A protein surface rich in small polar groups and charged side chains is awkward to bind. Water already satisfies those groups, so a partner must replace the hydrogen bonds it displaces while finding what nonpolar surface it can to bury. That is the problem at this site on ribonuclease P protein component 1 from Halococcus, and the partner is a helical minibinder of 86 residues. All structures and changes in binding described here are computed predictions, and none has been measured.

The target sequence is: MAPTAETVARHELRGLQTRVAAASNGSLVGIEGSVVSESENTLVVEQGERTKRVPKAGATFEFALEGEHATVAGERLVAPPARRTETTGDSKWR

The starting binder is: MVDYSKLSEEEFELALRLMDYLMAAVYPENRRRARRLIRRLRRRGVAPELVDLAEEFLRTGSNDLQNQLNENMEAADVALRRKRAQ

Modelled complex:
């Protein structure tokens, strides 16, 4: 099932195209490519033949979805994928 | 730079976990988890260059040190891929 801008933060991110649109560490801005893995606190983005690990906290990610782009604050992505795909009520455990 | 190809599986996992906690050190729980791993790695004499970097990053939070941590995580990822390709 393809994610929407409303659901992407709760969706499996591997395989999505992403770009770091903003970051408190400005050297990370513009990292772009496919999400190939993630950890609790990082996204791993494949850019050409290299991979880059981007901290979720302090960054804003743009995801290319079907028919739209979604901009997501990385703080909303901090969690293991299994936990992040749970119910929408889990925000109280941040 | 730590030579991640020389670490055992356990040592490698601990190093990656430390770097992951450091990427969210704005949260106090992750700082505590990172300090726990720093002590563990220090006692075992594993990856002393990473441990020194981690301690300095926890004190300062500088973007330059964050970039060095990212380079270390990338090097670890490369080492993992090379093991799987053999």
């Amino acid at each position: 099932m393809a994610p929407t801008a409303e659901t992407v933060a709760r969706h499996e991110l591997r395989g999505l195209q992403t770009r770091v649109a903003a970051a408190s560490n400005g050297s990370l801005v513009g990292i772009e490519g496919s999400v190939v893995s993630e950890s609790e606190n990082t996204l791993v983005v494949e850019q050409g033949e290299r991979t880059k690990r981007v901290p979720k906290a302090g960054a804003t990610f743009e995801f290319a979805l079907e028919g739209e782009h979604a901009t997501v604050a990385g703080e909303r992505l901090v969690a293991p994928p299994a936990r992040r795909t749970e119910t929408t009520g889990d925000s109280k455990w941040r | 730079m730590v030579d991640y190809s020389k670490l055992s599986e356990e040592e490698f996992e601990l190093a990656l976990r430390l770097m992951d906690y450091l990427m969210a050190a704005v949260y106090p729980e992750n700082r505590r988890r990172a300090r726990r791993l720093i002590r563990r790695l220090r006692r075992r004499g594993v990856a002393p260059e990473l441990v020194d970097l981690a301690e300095e990053f926890l004190r300062t939070g500088s973007n330059d040190l964050q970039n060095q941590l990212n380079e270390n995580m990338e090097a670890a990822d490369v080492a993992l891929r090379r093991k799987r390709a053999q």

The binder initially meets the target with two helices. On helix 1, Asp20 hydrogen-bonds to target Ser39 and Asn41, Met23 rests against target Thr42 and Pro55, and Ala24 lies against target Asn41. On helix 4, Asn63, Gln66 and Asn67 gather around target Asn25, while Met73 covers target Thr42 and Arg53. Further along, Glu74 and Asp77 form salt bridges with target Arg50 and Arg53 respectively, and Arg81 hydrogen-bonds to target Thr51. Each step makes one swap in the parent, meaning the best binder so far.

The first swap, Asp20Phe, is predicted to be strongly deleterious. In the parent, Asp20 bonds to target Ser39 and engages both the side chain and the backbone of target Asn41, although it sits near the like charge of target Glu40. Phenylalanine removes that repulsion, but its bulky ring cannot replace the carboxylate's hydrogen bonds. The variant cannot be placed reliably on the target, so lost bonds and crowding are only inferred causes. The starting design remains the parent.

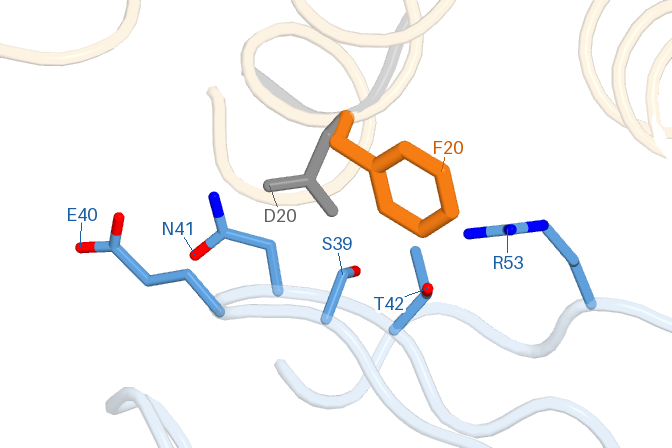
Asp20Phe laid onto the parent's pose, with the old side chain in gray, the new one in orange, and target Ser39, Glu40, Asn41, Thr42 and Arg53 in blue. The close-ups each come from a single predicted structure, whose polar contacts are dashed; only those that persist from model to model count as bonds in the text.

Ala24Gly, one turn along helix 1, is expected to enhance affinity. Alanine presses against target Asn41, whereas glycine only grazes it. Elsewhere, binder Asn30 gains a hydrogen bond to Asn41 as Asp20 gives one up, and binder Tyr27 settles against target Val78. Glycine usually costs a helix some stability, but removing the methyl group may let the neighboring residues fit the target more closely. This variant becomes the parent.

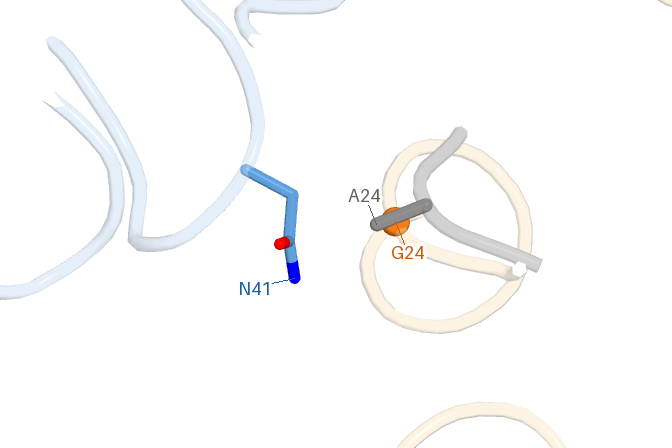
Ala24Gly beside target Asn41.

Glu13Ser leaves predicted binding essentially unchanged. Neither residue keeps a steady contact with the target from this earlier part of helix 1. The salt bridge between binder Glu74 and target Arg50, seen in the starting design, reappears in the variant without a net advantage. The swap is not kept.

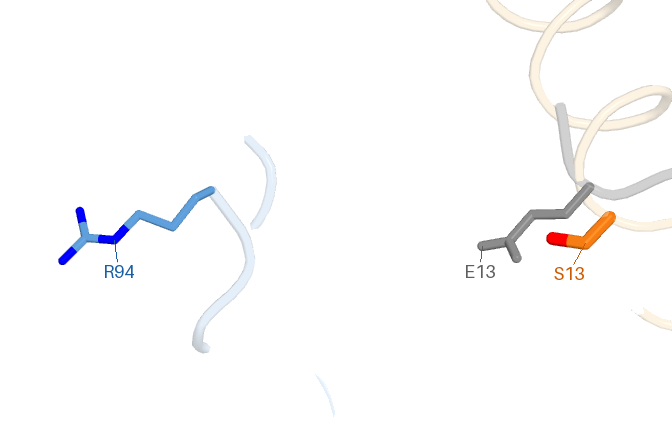
Glu13Ser, shown with target Arg94.

With Asp20Thr, predicted binding is greatly reduced. The parent's aspartate still bonds to target Ser39 and the backbone of target Asn41, while the variant has no dependable docked arrangement. Threonine is small and polar, so bulk alone is unlikely to explain the sensitivity here. A neutral hydroxyl on a branched side chain probably cannot reproduce the reach and geometry of two carboxylate oxygens. Asp20 stays.

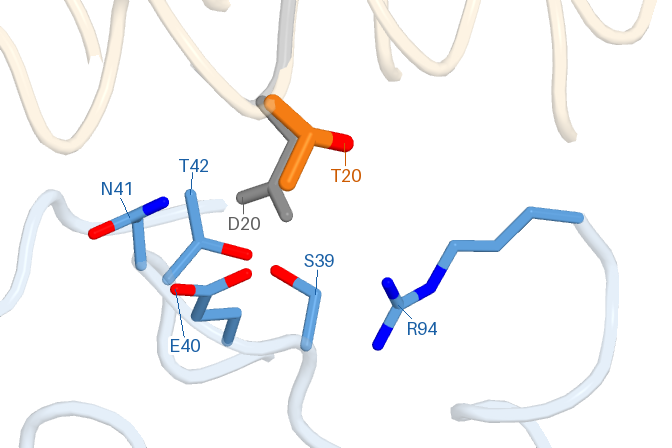
Asp20Thr laid onto the parent's pose, among target Ser39, Glu40, Asn41 and Thr42.

Asp20Leu is a far poorer predicted binder than the parent. Leucine branches at the same carbon as aspartate and roughly resembles it in shape, but ends in methyl groups that cannot bond to target Ser39 or Asn41. Again no convincing complex emerges, which suggests that filling the space is insufficient without the polar chemistry. The swap is dropped.

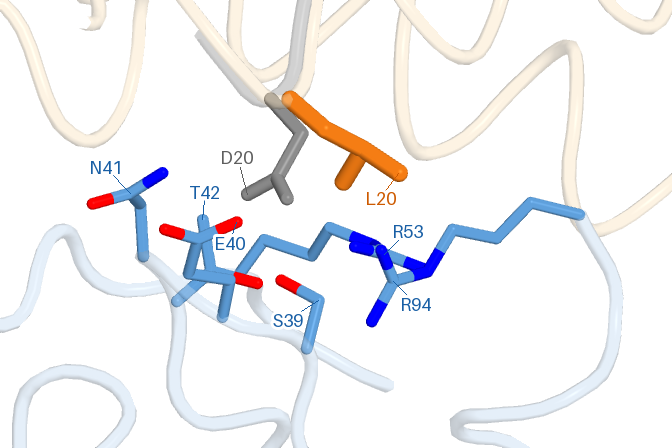
Asp20Leu overlaid on the parent's pose, with target Ser39, Glu40, Asn41, Thr42 and Arg53.

Tyr27Ile, in the loop after helix 1, is predicted to be neutral. Tyrosine leans on target Val78, and isoleucine does the same. This contact seems to need only some nonpolar surface, with no special role for the ring or its hydroxyl. The parent keeps tyrosine.

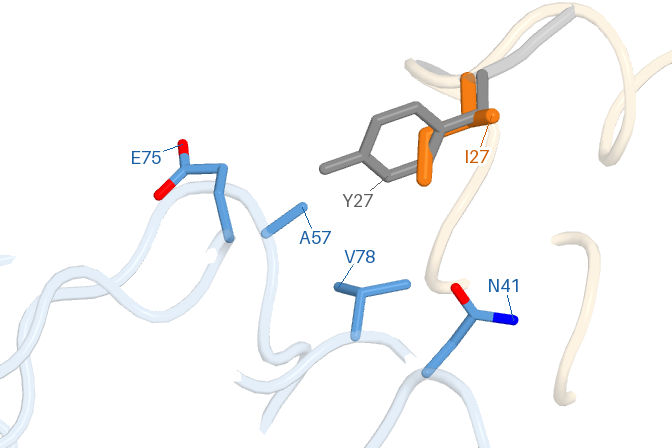
Tyr27Ile with target Asn41, Ala57, Glu75 and Val78.

Leu50Phe, on helix 3, scores above the parent. Neither side chain has a lasting contact with the target, but the binder shifts its position. Binder Asp20 gains hydrogen bonds to the side chain and backbone of target Thr42, and Met23 comes against target Asn41, while Met73 loses touch with Thr42. The larger ring may alter packing within the binder and so change how helix 1 is presented. The swap is carried forward alongside Ala24Gly.

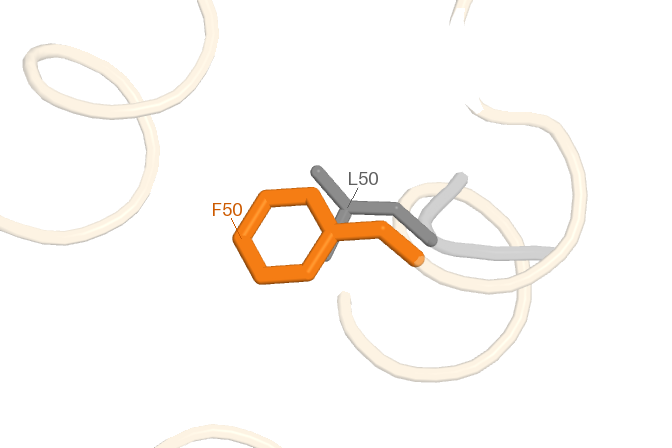
Leu50Phe with the old binder laid onto the new pose and no target residue near enough to draw.

Gly61Met makes little difference to predicted affinity. The glycine, in the loop before helix 4, just brushes target Trp93, and methionine finds no regular partner despite its length. The binder shifts and its Arg81 gains a hydrogen bond to the backbone of target Glu49, a reminder that an added bond need not improve a design. Glycine is retained.

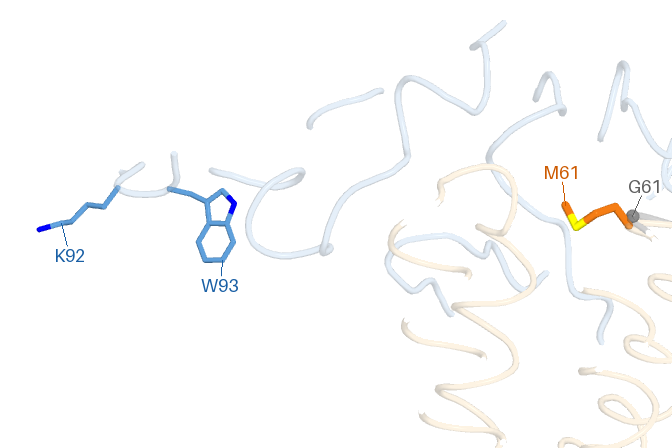
Gly61Met near target Lys92 and Trp93.

Leu58Phe is expected to reduce affinity. From helix 3, leucine makes glancing contact with target Lys92 and Trp93. Phenylalanine holds neither, and binder Met23 also loses its contact with target Arg53. The ring may fit poorly here and disturb the interface indirectly. The same chemical change thus has opposite predicted effects at positions 50 and 58 of one helix, and this one is discarded.

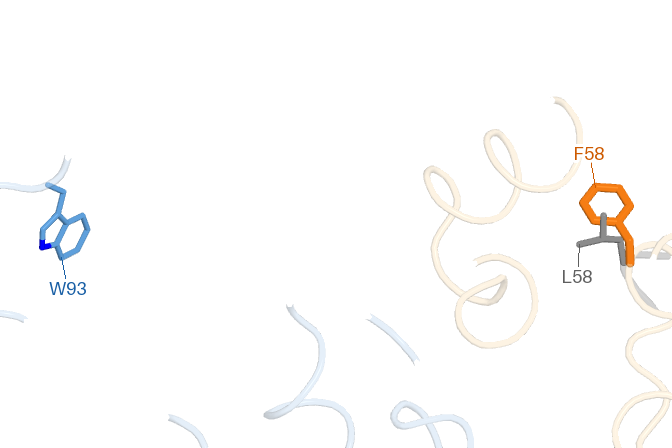
Leu58Phe with target Trp93.

Met73Asp, on helix 4, scores below the parent. Methionine lies against target Arg53, and aspartate keeps that contact while adding a salt bridge. However, the binder shifts and its Met23 parts from Arg53. Since binder Asp77 already pairs with this arginine, a second carboxylate may not repay the cost of shedding water and replacing a nonpolar side chain. Aspartate is also less suited to a helix. Met73 stays.

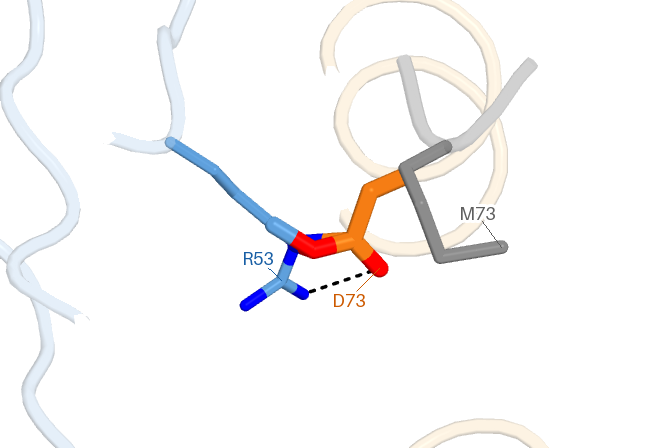
Met73Asp beside target Arg53.

Asp20Leu, now made in the parent carrying Phe50, is again predicted to be severely deleterious. Here the aspartate bonds to target Thr42 as well as Ser39 and Asn41, and the leucine variant has no trustworthy placement. The shifted interface appears just as dependent on the carboxylate, so the parent stands.

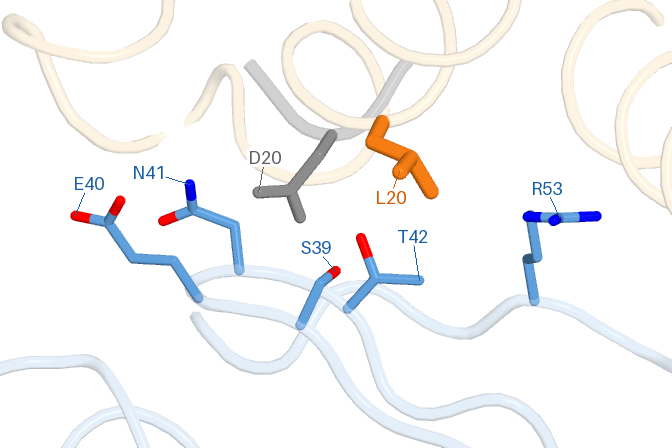
Asp20Leu laid onto the current parent's pose, with target Ser39, Glu40, Asn41, Thr42 and Arg53.

Predicted binding is unchanged by Arg35Glu on helix 2. The swap reverses a charge, but neither residue engages the target, and charges exposed to water away from an interface often have little influence on it. The swap is set aside.

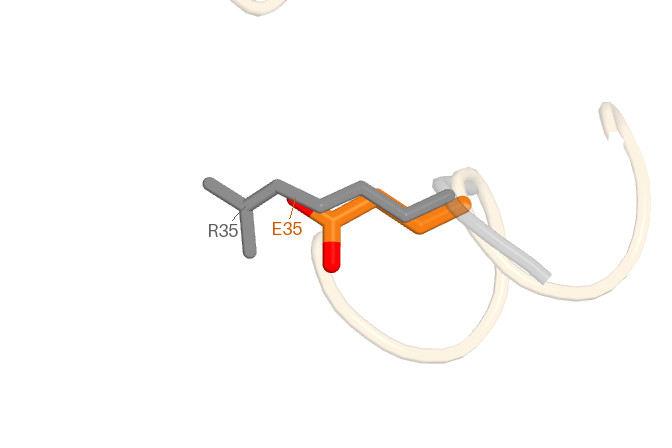
Arg35Glu, with no target residue close enough to show.

Gly61Glu scores about level with the parent. The glycine's faint touch on target Trp93 disappears, and glutamate forms no stable pair with nearby target Lys92. Binder Met19 gains contact with target Arg53, without an overall benefit. This loop position accepts both a nonpolar and an acidic side chain, and it remains glycine.

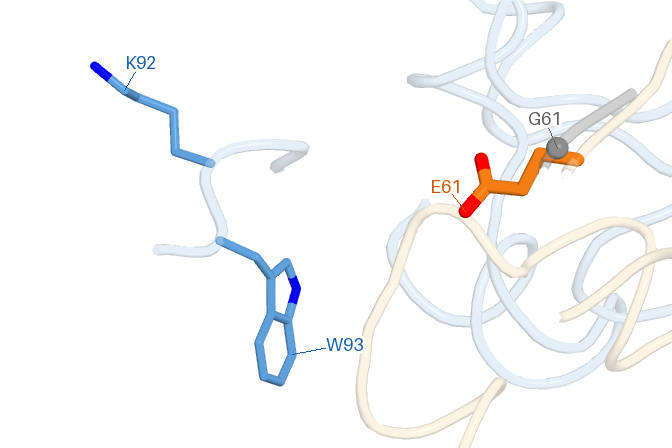
Gly61Glu near target Lys92 and Trp93.

Glu29Phe, on helix 2, is expected to leave affinity about where it is. Glutamate has no consistent target partner, and the new ring only skims target Pro81, probably burying too little surface to matter. Binder Met19 again reaches target Arg53. The swap is not adopted.

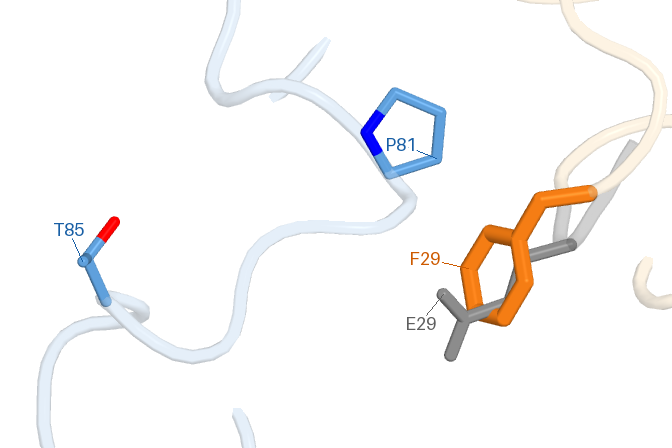
Glu29Phe with target Pro81 and Thr85.

The neighboring swap Asn30Ser is predicted to be neutral. Asparagine hydrogen-bonds to target Asn41, which the shorter serine hardly reaches. That bond arrives with Ala24Gly, yet it seems dispensable here, so it is unlikely to be the whole reason for that earlier gain. The parent keeps Asn30.

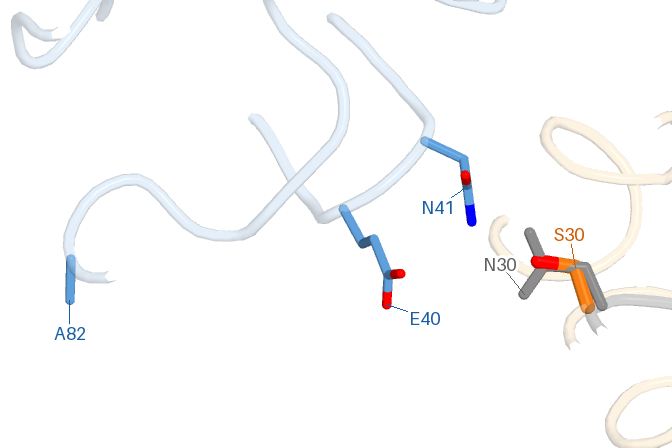
Asn30Ser with target Glu40, Asn41 and Ala82.

Leu58Ile is neither a better nor a poorer predicted binder. Of leucine's light contacts with target Lys92 and Trp93, isoleucine preserves the one with Trp93. Set beside Leu58Phe, this suggests that the position accommodates an aliphatic side chain of the same size more readily than a larger ring. Leucine remains.

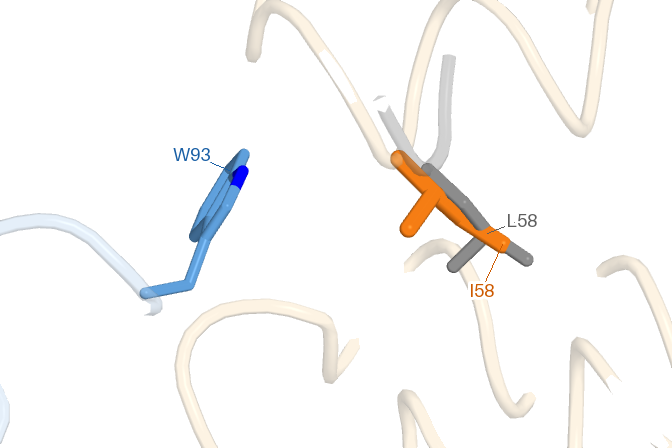
Leu58Ile with target Trp93.

Arg31Lys has no appreciable effect on predicted binding. The arginine on helix 2 lies against target Trp93, while lysine keeps the charge but loses the contact. Arginine and tryptophan often pair favorably, but this pairing appears to contribute little. The parent is unchanged.

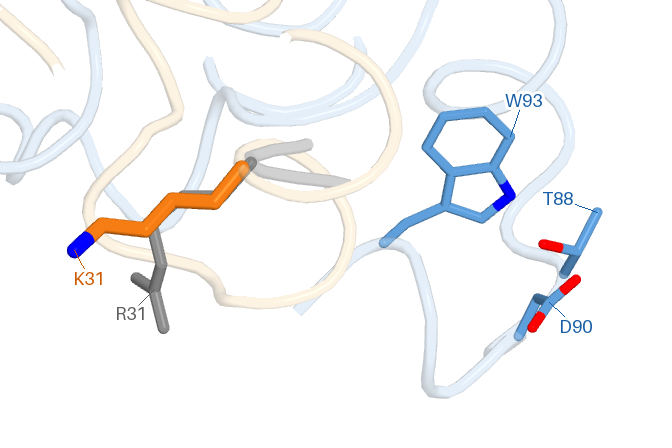
Arg31Lys with target Thr88, Asp90 and Trp93.

Leu16Phe, on helix 1, is predicted to be beneficial. Like leucine, phenylalanine makes only marginal contact with target Arg53, and the differences appear around it. Binder Met19 and Asn70 now lie against that arginine, and the backbone of binder Met73 hydrogen-bonds to it. The ring may help helices 1 and 4 close around Arg53. Because the Met19 contact also appears in neutral variants, it is unlikely to explain the gain alone. Phe16 joins the parent.

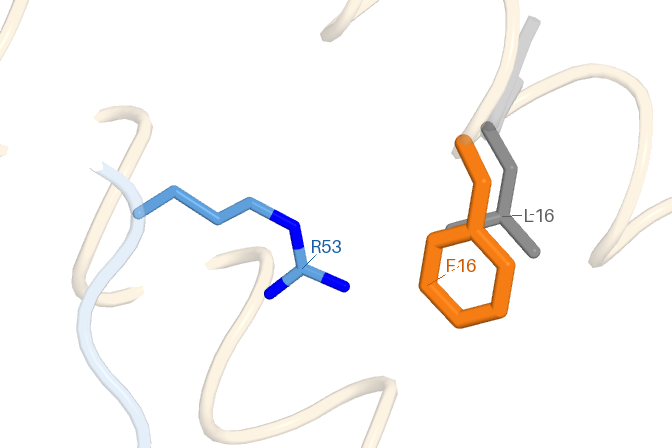
Leu16Phe beside target Arg53.

Asp77Pro is expected to reduce affinity sharply. The aspartate forms a salt bridge with target Arg53 and a hydrogen bond with target Thr51, and proline makes neither. The binder shifts, losing the backbone bond from Met73 to Arg53 and the packing of Glu74 against target Arg50. Proline also lacks the amide hydrogen that a helix needs, so lost contacts and a distorted helix 4 may both contribute, and this step cannot separate them. Asp77 is kept.

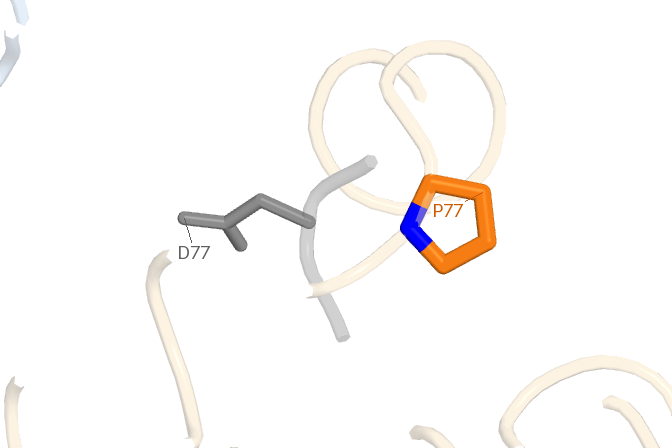
Asp77Pro with the old binder laid onto the new pose and no target residue within drawing range.

The best design overall is Leu16Phe/Ala24Gly/Leu50Phe, a far better predicted binder than the start, with a confidently modelled interface.

Its sequence is: MVDYSKLSEEEFELAFRLMDYLMGAVYPENRRRARRLIRRLRRRGVAPEFVDLAEEFLRTGSNDLQNQLNENMEAADVALRRKRAQ

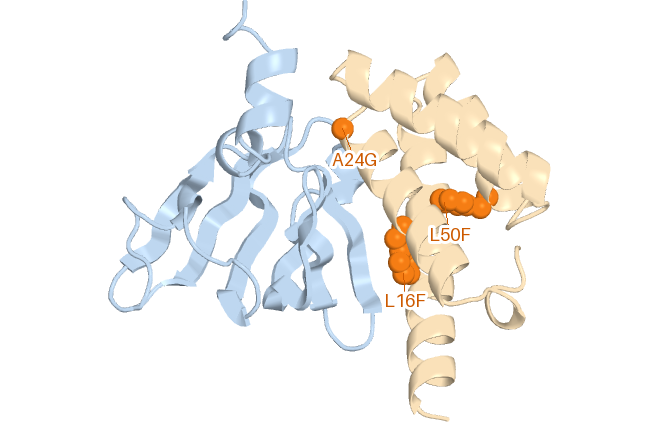
The whole final complex, with the target in pale blue, the binder in pale orange and the Leu16Phe/Ala24Gly/Leu50Phe positions as orange spheres.

For this target, the predictions favor a binder built around two polar anchors. One is aspartate at binder position 20, bonding to target Ser39, Asn41 and Thr42, and strongly preferred to phenylalanine, threonine or leucine despite the nearby target Glu40. The other is aspartate at position 77 on an intact helix 4, meeting target Thr51 and Arg53, although only proline is compared with it. Binder Met19, Met23 and Met73 supply flexible nonpolar surface around Arg53, and at position 73 methionine is favored over another acid. The binder's amides at 63, 66 and 67 near target Asn25, its Asn70 at Arg53 and its Glu74 at Arg50 complete the main modelled interface, but no swap tests them.

Around the anchors, the predictions favor glycine at binder position 24, next to target Asn41, and phenylalanine at 16 and 50, all of which seem to act by improving the contacts of other residues. Positions 13, 27, 29, 30, 31, 35 and 61 tolerate the swaps tried without benefiting from them. The changes to avoid, on these predictions, are removing the carboxylate at 20, placing an aromatic ring at 58, trading methionine for aspartate at 73 and putting proline at 77.